Engineer: The target is a thiol-disulfide isomerase/thioredoxin from Oxalobacteraceae.

Target sequence: MPVLIIDNENRPQLAQILAEDGWVVACLCAAWCGSCREYQTSFTALAHRHPDTRFVWIDIEDQADLMDDLDVDNFPTLLIQRGQIVTFLGPVELDLRLAERIFLAQHTKNPAELAADAFSTAERRKWQSNGNLVLRLQNSASKMSAE

Starting nanobody: QVQLVESGGGLVQAGGSLRLSCAASGRTDSLKAMGWFRQAQGKEREFVATINLELGVTYYTNSVKGRFTISRDDATNTVYLQMNSLKPEDTAIYYCAASEDFLIGGRTDPDRYDYWGQGTQVTVSS

Computed backbone of the complex, before any changes:
């Protein structure tokens, strides 16, 4: 399955996958990051190995209205969700083997385990409110409707 | 134990609006989700909408999207269903439901909900 490069027209596709409790692996990057550009080819190869999961690429400056209040200090940063649950948010240091191990560790958990982990620490609870793509997509759509 | 009390049902003409309320009392700190199901005469109970109490994430069945809005009063244990542009096919008993589970992959299944209200009748005349 190809990597979905997020733009203003395909956000509904991402929202639908998450509404169906699907798995999403997002790479958060910026266009000025040279390391990110090198990483994108490897991220695409990773996506082909996991066809049951949607891999997405988000340039946080291009998508600033969606992502601008998220405090991301390092690029690339990996954001993994199943449906409404953020299962991981953190830098990956251009290490694809580590990124794949992190993803597989989440992907093997059942829903009860995912929910328990999501609220198990203050940091993980913060992921749910700050990094949650479902909330960000719903809030963005709501602002357009409220005009 | 948790108790759920619905209110706001009634008779309304097609195109009208109603607002249902569900007040939760008892040991409500264990609840992870609250929502609404409905049952028309001769049919099975069906999912309408749910809100995650930790995250505020909302979900709706397709037939009510754009017409119904589920919401929560952050200061109270009360969940609302604003029902606009009502149609005769919306006629049903509406049940408030609550779950102690974080409903990943099961939000439309009545068996995943631990607590139920007694229901409130909504009748939409043509």
């Amino acid at each position: 399955m190809p990597v979905l490069i997020i733009d203003n027209e395909n956000r509904p596709q991402l929202a639908q996958i998450l509404a169906e409790d699907g798995w999403v692996v997002a790479c958060l990057c910026a266009a000025w990051c040279g390391s990110c550009r090198e990483y994108q080819t490897s991220f695409t190869a990773l996506a082909h190995r996991h066809p049951d999961t949607r891999f997405v690429w988000i340039d946080i400056e291009d998508q600033a209205d969606l992502m601008d209040d998220l405090d991301v200090d390092n690029f690339p940063t990996l954001l993994i969700q199943r449906g409404q649950i953020v299962t991981f948010l953190g830098p990956v240091e251009l290490d694809l083997r580590l990124a794949e191990r992190i993803f597989l560790a989440q992907h093997t958990k059942n829903p009860a385990e995912l929910a328990a982990d999501a609220f198990s620490t203050a940091e993980r609870r913060k992921w749910q409110s700050n990094g949650n793509l479902v909330l960000r997509l719903q809030n963005s759509a709501s602002k357009m409707s409220a005009e | 134990q948790v108790q759920l009390v619905e209110s706001g049902g009634g008779l309304v003409q097609a195109g009208g609006s109603l607002r249902l309320s569900c007040a939760a009392s008892g040991r409500t700190d264990s609840l992870k989700a609250m929502g609404w199901f409905r049952q028309a005469q001769g049919k099975e109970r069906e999912f309408v909408a749910t809100i995650n109490l930790e995250l505020g994430v909302t979900y709706y069945t397709n037939s009510v999207k754009g017409r119904f809005t589920i919401s929560r009063d952050d200061a109270t244990n009360t969940v609302y269903l604003q029902m606009n542009s009502l149609k005769p096919e919306d006629t049903a008993i509406y049940y408030c439901a609550a779950s102690e589970d974080f409903l990943i992959g099961g939000r439309t299944d009545p068996d995943r909900y631990d607590y139920w209200g007694q229901g409130t009748q909504v009748t939409v005349s043509s």

Analyst: The structures and outcomes here are all computed predictions, not measurements.

Engineer: Numbering each chain sequentially, the first round changes the binder's CDR2: L to P at position 55 and Y to P at position 59. What happens?

Analyst: Predicted binding is greatly reduced. Binder L55 originally rests against target Q84, F119 and Q128, and binder Y59 against target A19. The variant has no reliable placement, perhaps because the prolines both remove packing surface and constrain the backbone.

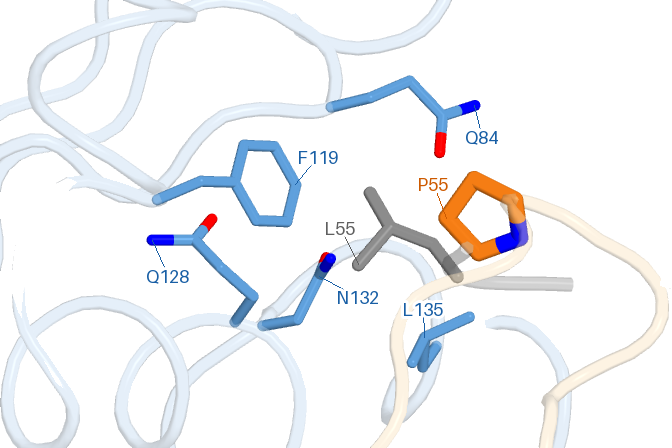
L to P at position 55 near target Q84, F119 and Q128, with the old side chain gray, the new one orange and target residues blue. Throughout, dashed lines are the polar contacts of just the one model drawn; the text follows the consensus of the predictions, so the two can differ.

Engineer: What about E to T at position 54 with I to R at position 104?

Analyst: They are predicted to destabilize the complex severely. In the parent sequence, E54 touches target F119, while I104 in CDR3 sits among target D21, R82, I85 and P111. Arginine might be repelled by target R82, but there is no dependable structure to show it.

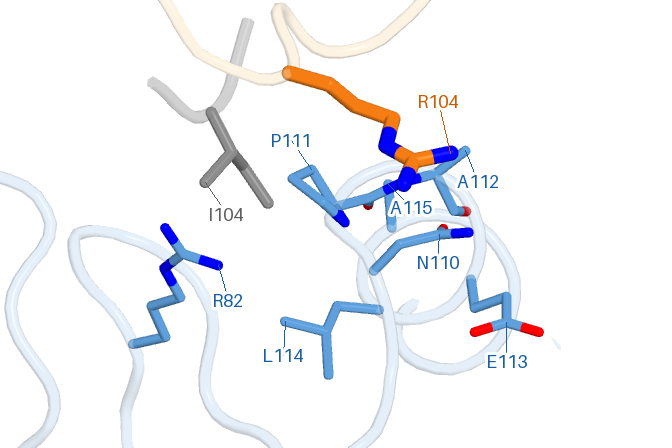
I to R at position 104, overlaid on the parent's pose near target R82 and P111.

Engineer: And Y to Q at position 59 with L to H at position 103?

Analyst: Predicted binding is sharply reduced, and the binder's placement becomes uncertain. Binder L103 has no consistent target contact, whereas Y59 meets target A19. Losing that ring could matter, as could altering the shape of CDR3.

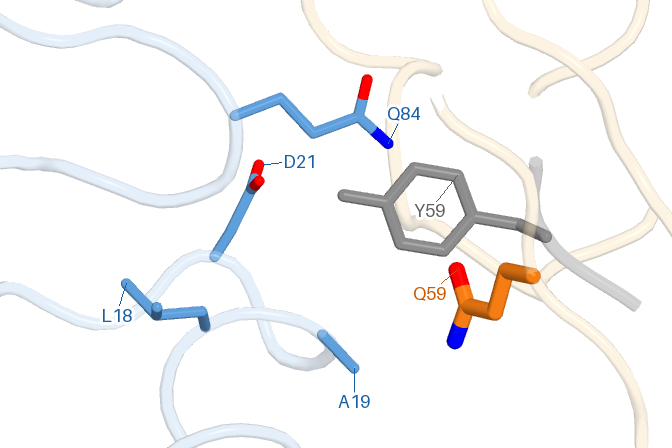
Y to Q at position 59, beside target A19 and Q84.

Engineer: Next is Y to H at position 59 with R to H at position 107.

Analyst: This pair is predicted to diminish binding. Binder R107 forms a salt bridge with target D21 and a hydrogen bond to the backbone of target A19, the residue binder Y59 touches. No clear pose emerges, but a shorter, mostly neutral histidine seems a poor substitute for either residue.

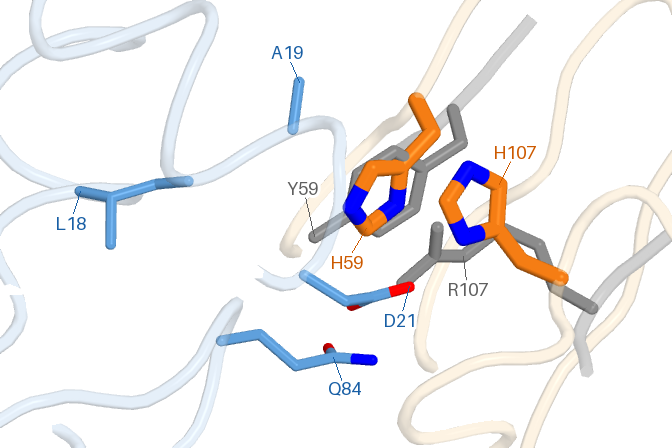
Y to H at position 59 and R to H at position 107, near target A19 and D21.

Engineer: How do T to Q at position 58 and Y to F at position 59 fare?

Analyst: Predicted binding is improved, and both mutations enter the parent sequence. Binder position 58 keeps its backbone hydrogen bond to target Q138. Binder F59 still meets target A19 and now reaches Q84 too. Dropping the hydroxyl may let the ring settle closer, although neither mutation is tested alone.

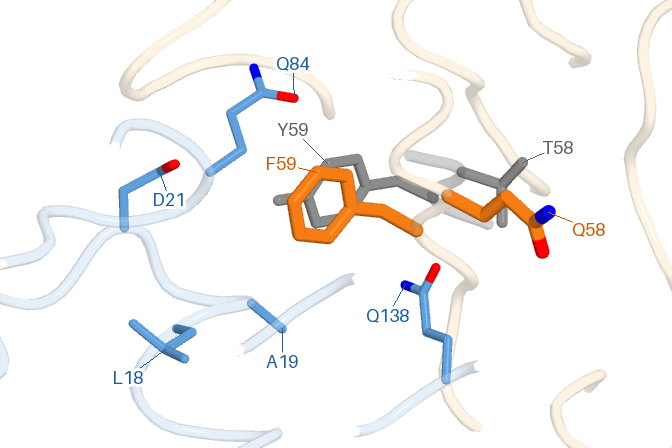
T to Q at position 58 and Y to F at position 59, with target A19, Q84 and Q138.

Engineer: What follows from F to V at position 102 and I to A at position 104?

Analyst: They are predicted to diminish binding greatly. In the parent sequence, F102 lies against target I85, A115 and F119 and makes a backbone hydrogen bond to Q84. Binder I104 touches target R82, I85 and P111. The variant cannot be placed reliably, plausibly because smaller side chains leave this largely nonpolar patch uncovered.

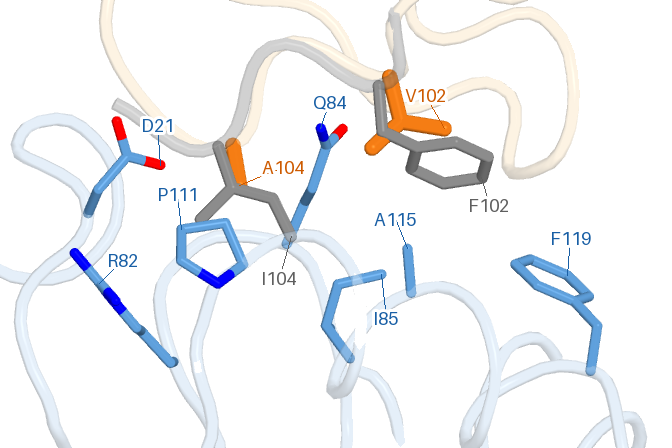
F to V at position 102 and I to A at position 104, overlaid on the parent's pose near target I85, P111 and F119.

Engineer: And E to M at position 54 with I to L at position 104?

Analyst: These are predicted to stabilize the complex, so both are carried forward. Binder M54 keeps the contact with target F119, whose ring probably suits an uncharged neighbor. Binder L104 retains target R82 and P111, loses I85, and gains D21 and L114. Binder F102 also picks up packing against target Q84. Either mutation could supply the gain.

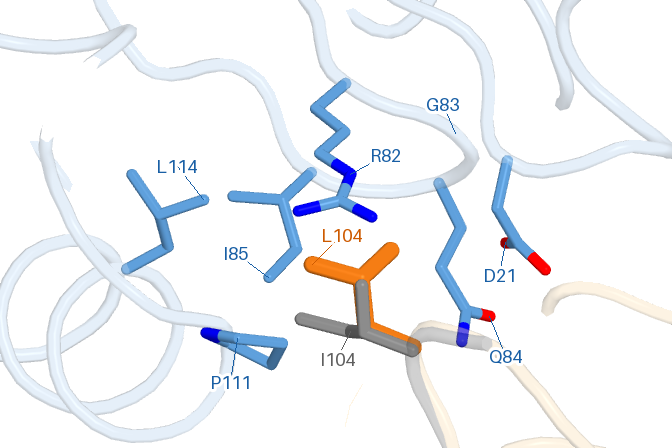
I to L at position 104, among target D21, R82, P111 and L114.

Engineer: The next round has L to F at position 55 and F to R at position 59.

Analyst: Predicted binding is much reduced, with no trustworthy pose. Phenylalanine may be too bulky where binder L55 fits against target Q84, F119 and Q128. Arginine, meanwhile, puts a flexible, charged chain where a ring meets target A19 and Q84.

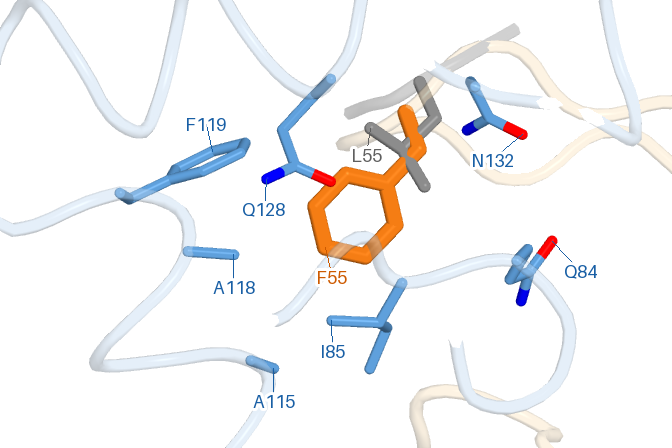
L to F at position 55, near target Q84, F119 and Q128.

Engineer: What about F to L at position 59 and G to L at position 106?

Analyst: The pair is predicted to destabilize the complex strongly, leaving its geometry unresolved. The binder gives up its ring against target A19 and Q84. Binder G106 only grazes target D21, but leucine there could crowd the loop or restrict its turn.

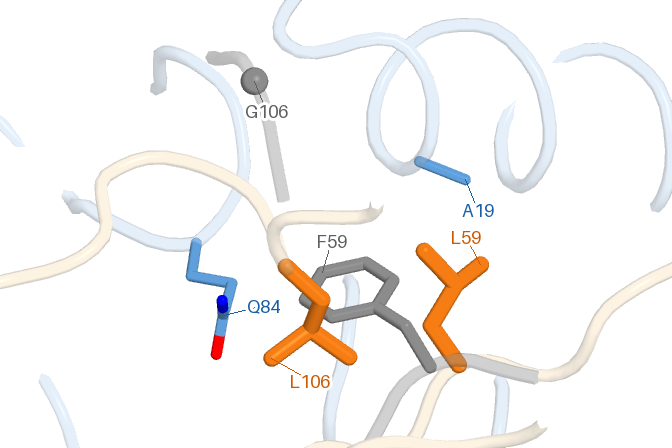
F to L at position 59 and G to L at position 106, with target A19 and Q84.

Engineer: And F to Y at position 59 with L to K at position 104?

Analyst: Predicted binding is heavily reduced, and no convincing arrangement emerges. Tyrosine restores the starting residue, which lacks phenylalanine's contact with target Q84. Lysine brings charge where binder L104 meets target D21, R82, P111 and L114. That site may prefer nonpolar packing despite the nearby aspartate.

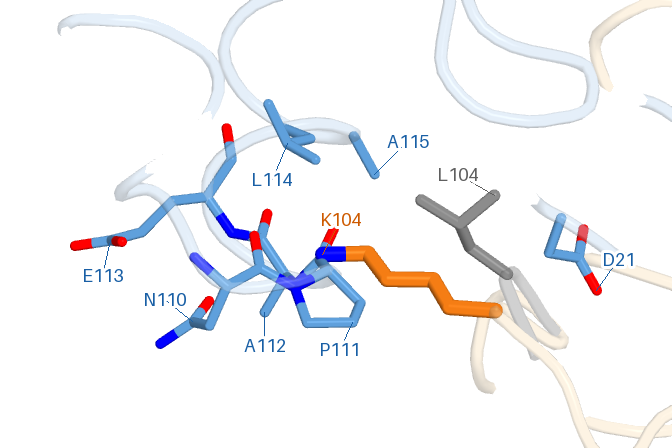
L to K at position 104, overlaid on the parent's pose near target D21, P111 and L114.

Engineer: How about N to H at position 52 and F to Y at position 102?

Analyst: They are predicted to diminish binding. Binder N52 rests on target Q84, which the histidine only brushes. Binder Y102 keeps target A115 and F119, loses I85, and swaps packing on Q84 for a backbone hydrogen bond. Binder L104 gains target I85 and binder R107 hydrogen bonds to target Q84, apparently without making up the loss.

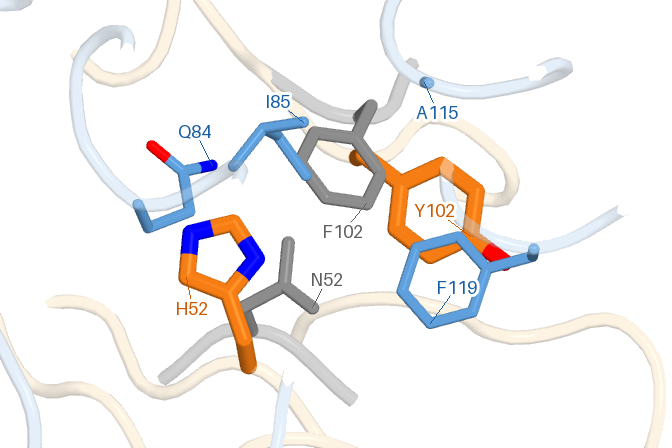
N to H at position 52 and F to Y at position 102, with target Q84, I85, A115 and F119.

Engineer: Next come L to R at position 55 and R to Y at position 107.

Analyst: Predicted binding is greatly reduced. The new contacts are uncertain, but the first mutation puts charge where leucine lies against target F119. The second removes the positive charge needed for the salt bridge to target D21. Both could be costly.

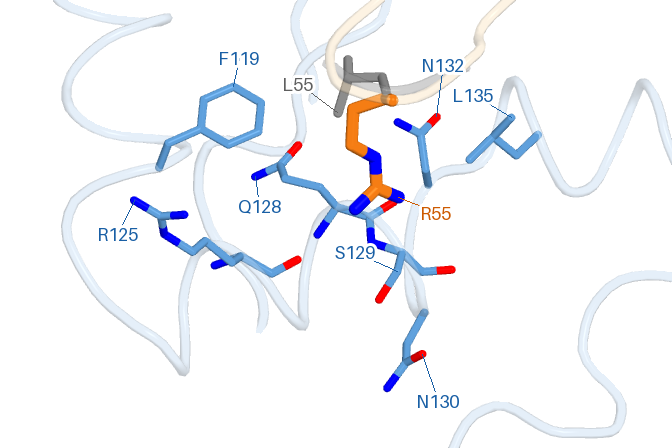
L to R at position 55, overlaid on the parent's pose near target F119, R125 and Q128.

Engineer: What do M to W at position 54 and L to F at position 55 do?

Analyst: They are predicted to destabilize the complex markedly. Binder M54 and L55 both lean on target F119, and two adjacent aromatic replacements may overcrowd it. Without a credible pose, that remains an inference.

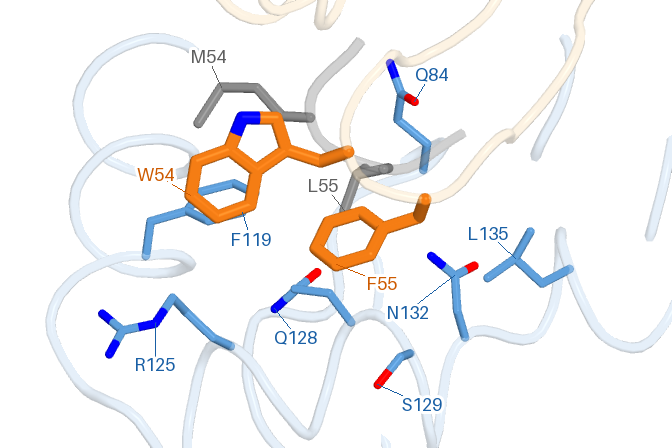
M to W at position 54 and L to F at position 55, near target Q84, F119 and Q128.

Engineer: And L to V at position 55 with F to Y at position 59?

Analyst: Predicted binding is essentially unchanged, and the parent sequence stays. Binder V55 keeps leucine's contacts with target Q84, F119 and Q128, while binder Y59 holds target A19 but loses Q84. Tolerance of tyrosine here suggests that lysine was the larger problem in their earlier pairing.

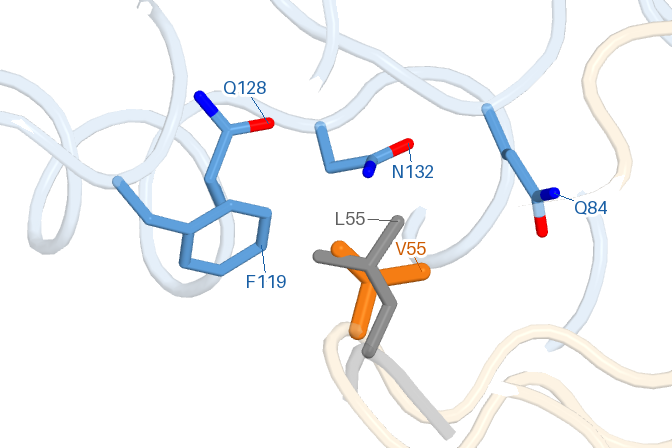
L to V at position 55, beside target Q84, F119 and Q128.

Engineer: What about F to L at position 59 together with F to L at position 102?

Analyst: This is predicted to diminish binding steeply, with no settled pose. In the parent sequence, F59 covers target A19 and Q84, and F102 spans target Q84, I85, A115 and F119. Leucine is also hydrophobic, so the size or flatness of at least one ring probably matters.

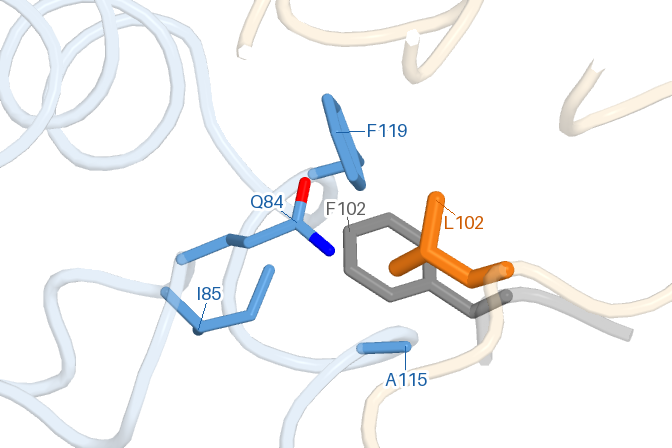
F to L at position 102, among target Q84, I85, A115 and F119.

Engineer: How do M to L at position 54 and V to A at position 57 fare?

Analyst: They are predicted to boost binding, and both join the parent sequence. Binder L54 still touches target F119. Binder A57 keeps target Q84 but gives up valine's contacts with V134 and L135. The contacts do not explain this improvement.

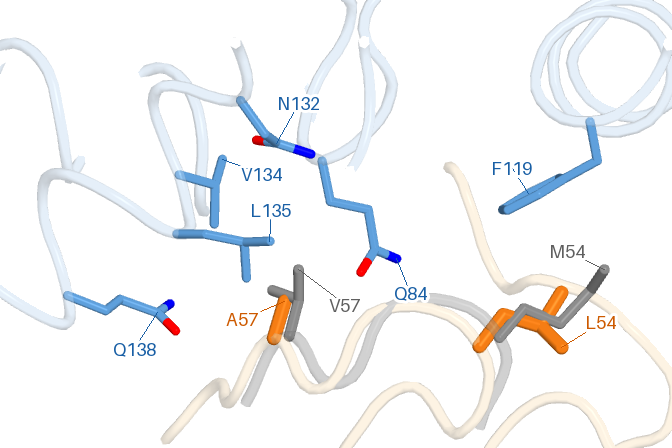
M to L at position 54 and V to A at position 57, with target Q84, F119, V134 and L135.

Engineer: And A to D at position 57 with F to P at position 102?

Analyst: Predicted binding is drastically reduced, and the variant lacks a reliable placement. Aspartate may bury a charge against target Q84. Proline removes the ring spanning target Q84, I85, A115 and F119, and could also distort CDR3.

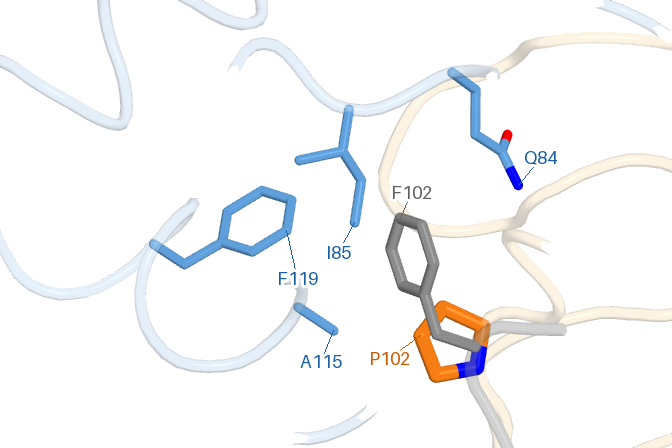
F to P at position 102, overlaid on the parent's pose near target Q84, I85, A115 and F119.

Engineer: What about F to L at position 102 with L to H at position 104?

Analyst: The two are predicted to destabilize the complex severely. The binder again loses its ring against target I85, A115 and F119, while polar histidine replaces leucine beside target P111 and L114. Poorer nonpolar packing is plausible, though the new contacts are unresolved.

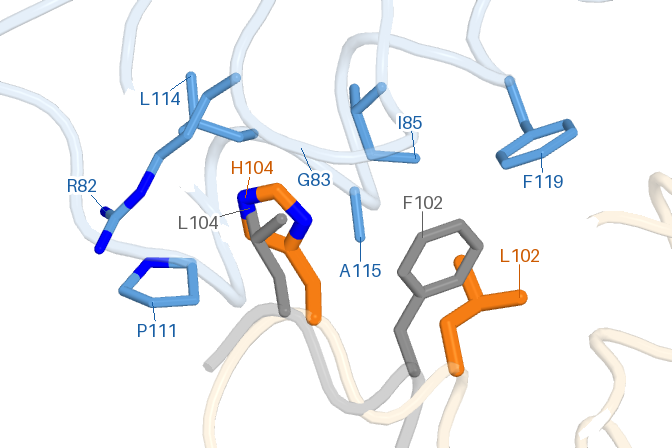
F to L at position 102 and L to H at position 104, near target I85, P111, L114 and F119.

Engineer: Which design comes out best overall?

Analyst: The parent sequence from round sixteen: QVQLVESGGGLVQAGGSLRLSCAASGRTDSLKAMGWFRQAQGKEREFVATINLLLGAQFYTNSVKGRFTISRDDATNTVYLQMNSLKPEDTAIYYCAASEDFLLGGRTDPDRYDYWGQGTQVTVSS

It carries L54, A57, Q58, F59 and L104, and its predicted binding is greatly improved over the start. The modelled interface is moderately confident and includes a hydrogen bond from binder framework residue K65 to target Q16.

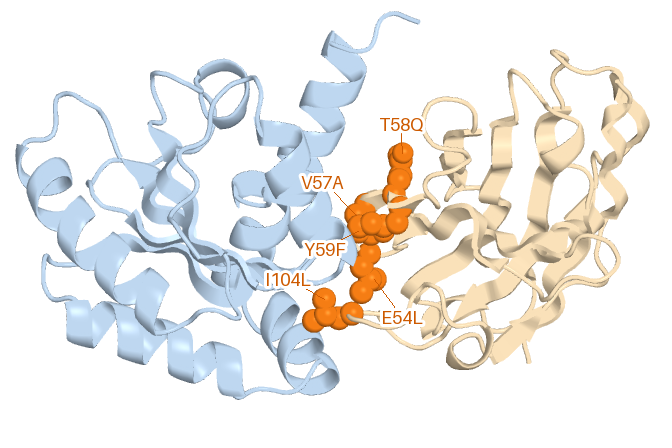
The final complex, with the target pale blue, the binder pale orange and side chains that differ from the start as orange spheres.

Engineer: So what does this target want from a binder?

Analyst: The predictions favor closely fitted nonpolar side chains in CDR2 and CDR3. On the binder, that means leucine at 54 and leucine or valine at 55 against target F119, phenylalanine at 59 against target A19 and Q84, phenylalanine at 102 across target I85, A115 and F119, and leucine at 104 beside target P111 and L114. Binder N52 and a small A57 add packing around target Q84.

The favored design also keeps polar anchors: the salt bridge from binder R107 to target D21, and backbone hydrogen bonds from binder G105 and Q58 to target D21 and Q138, respectively.

Because the mutations come in pairs, each individual preference is an inference. With that limit, the predictions favor avoiding proline at contact positions, positive charge at 55, 59 or 104, aromatic bulk at 55, replacement of R107, and loss of the rings at 59 and 102.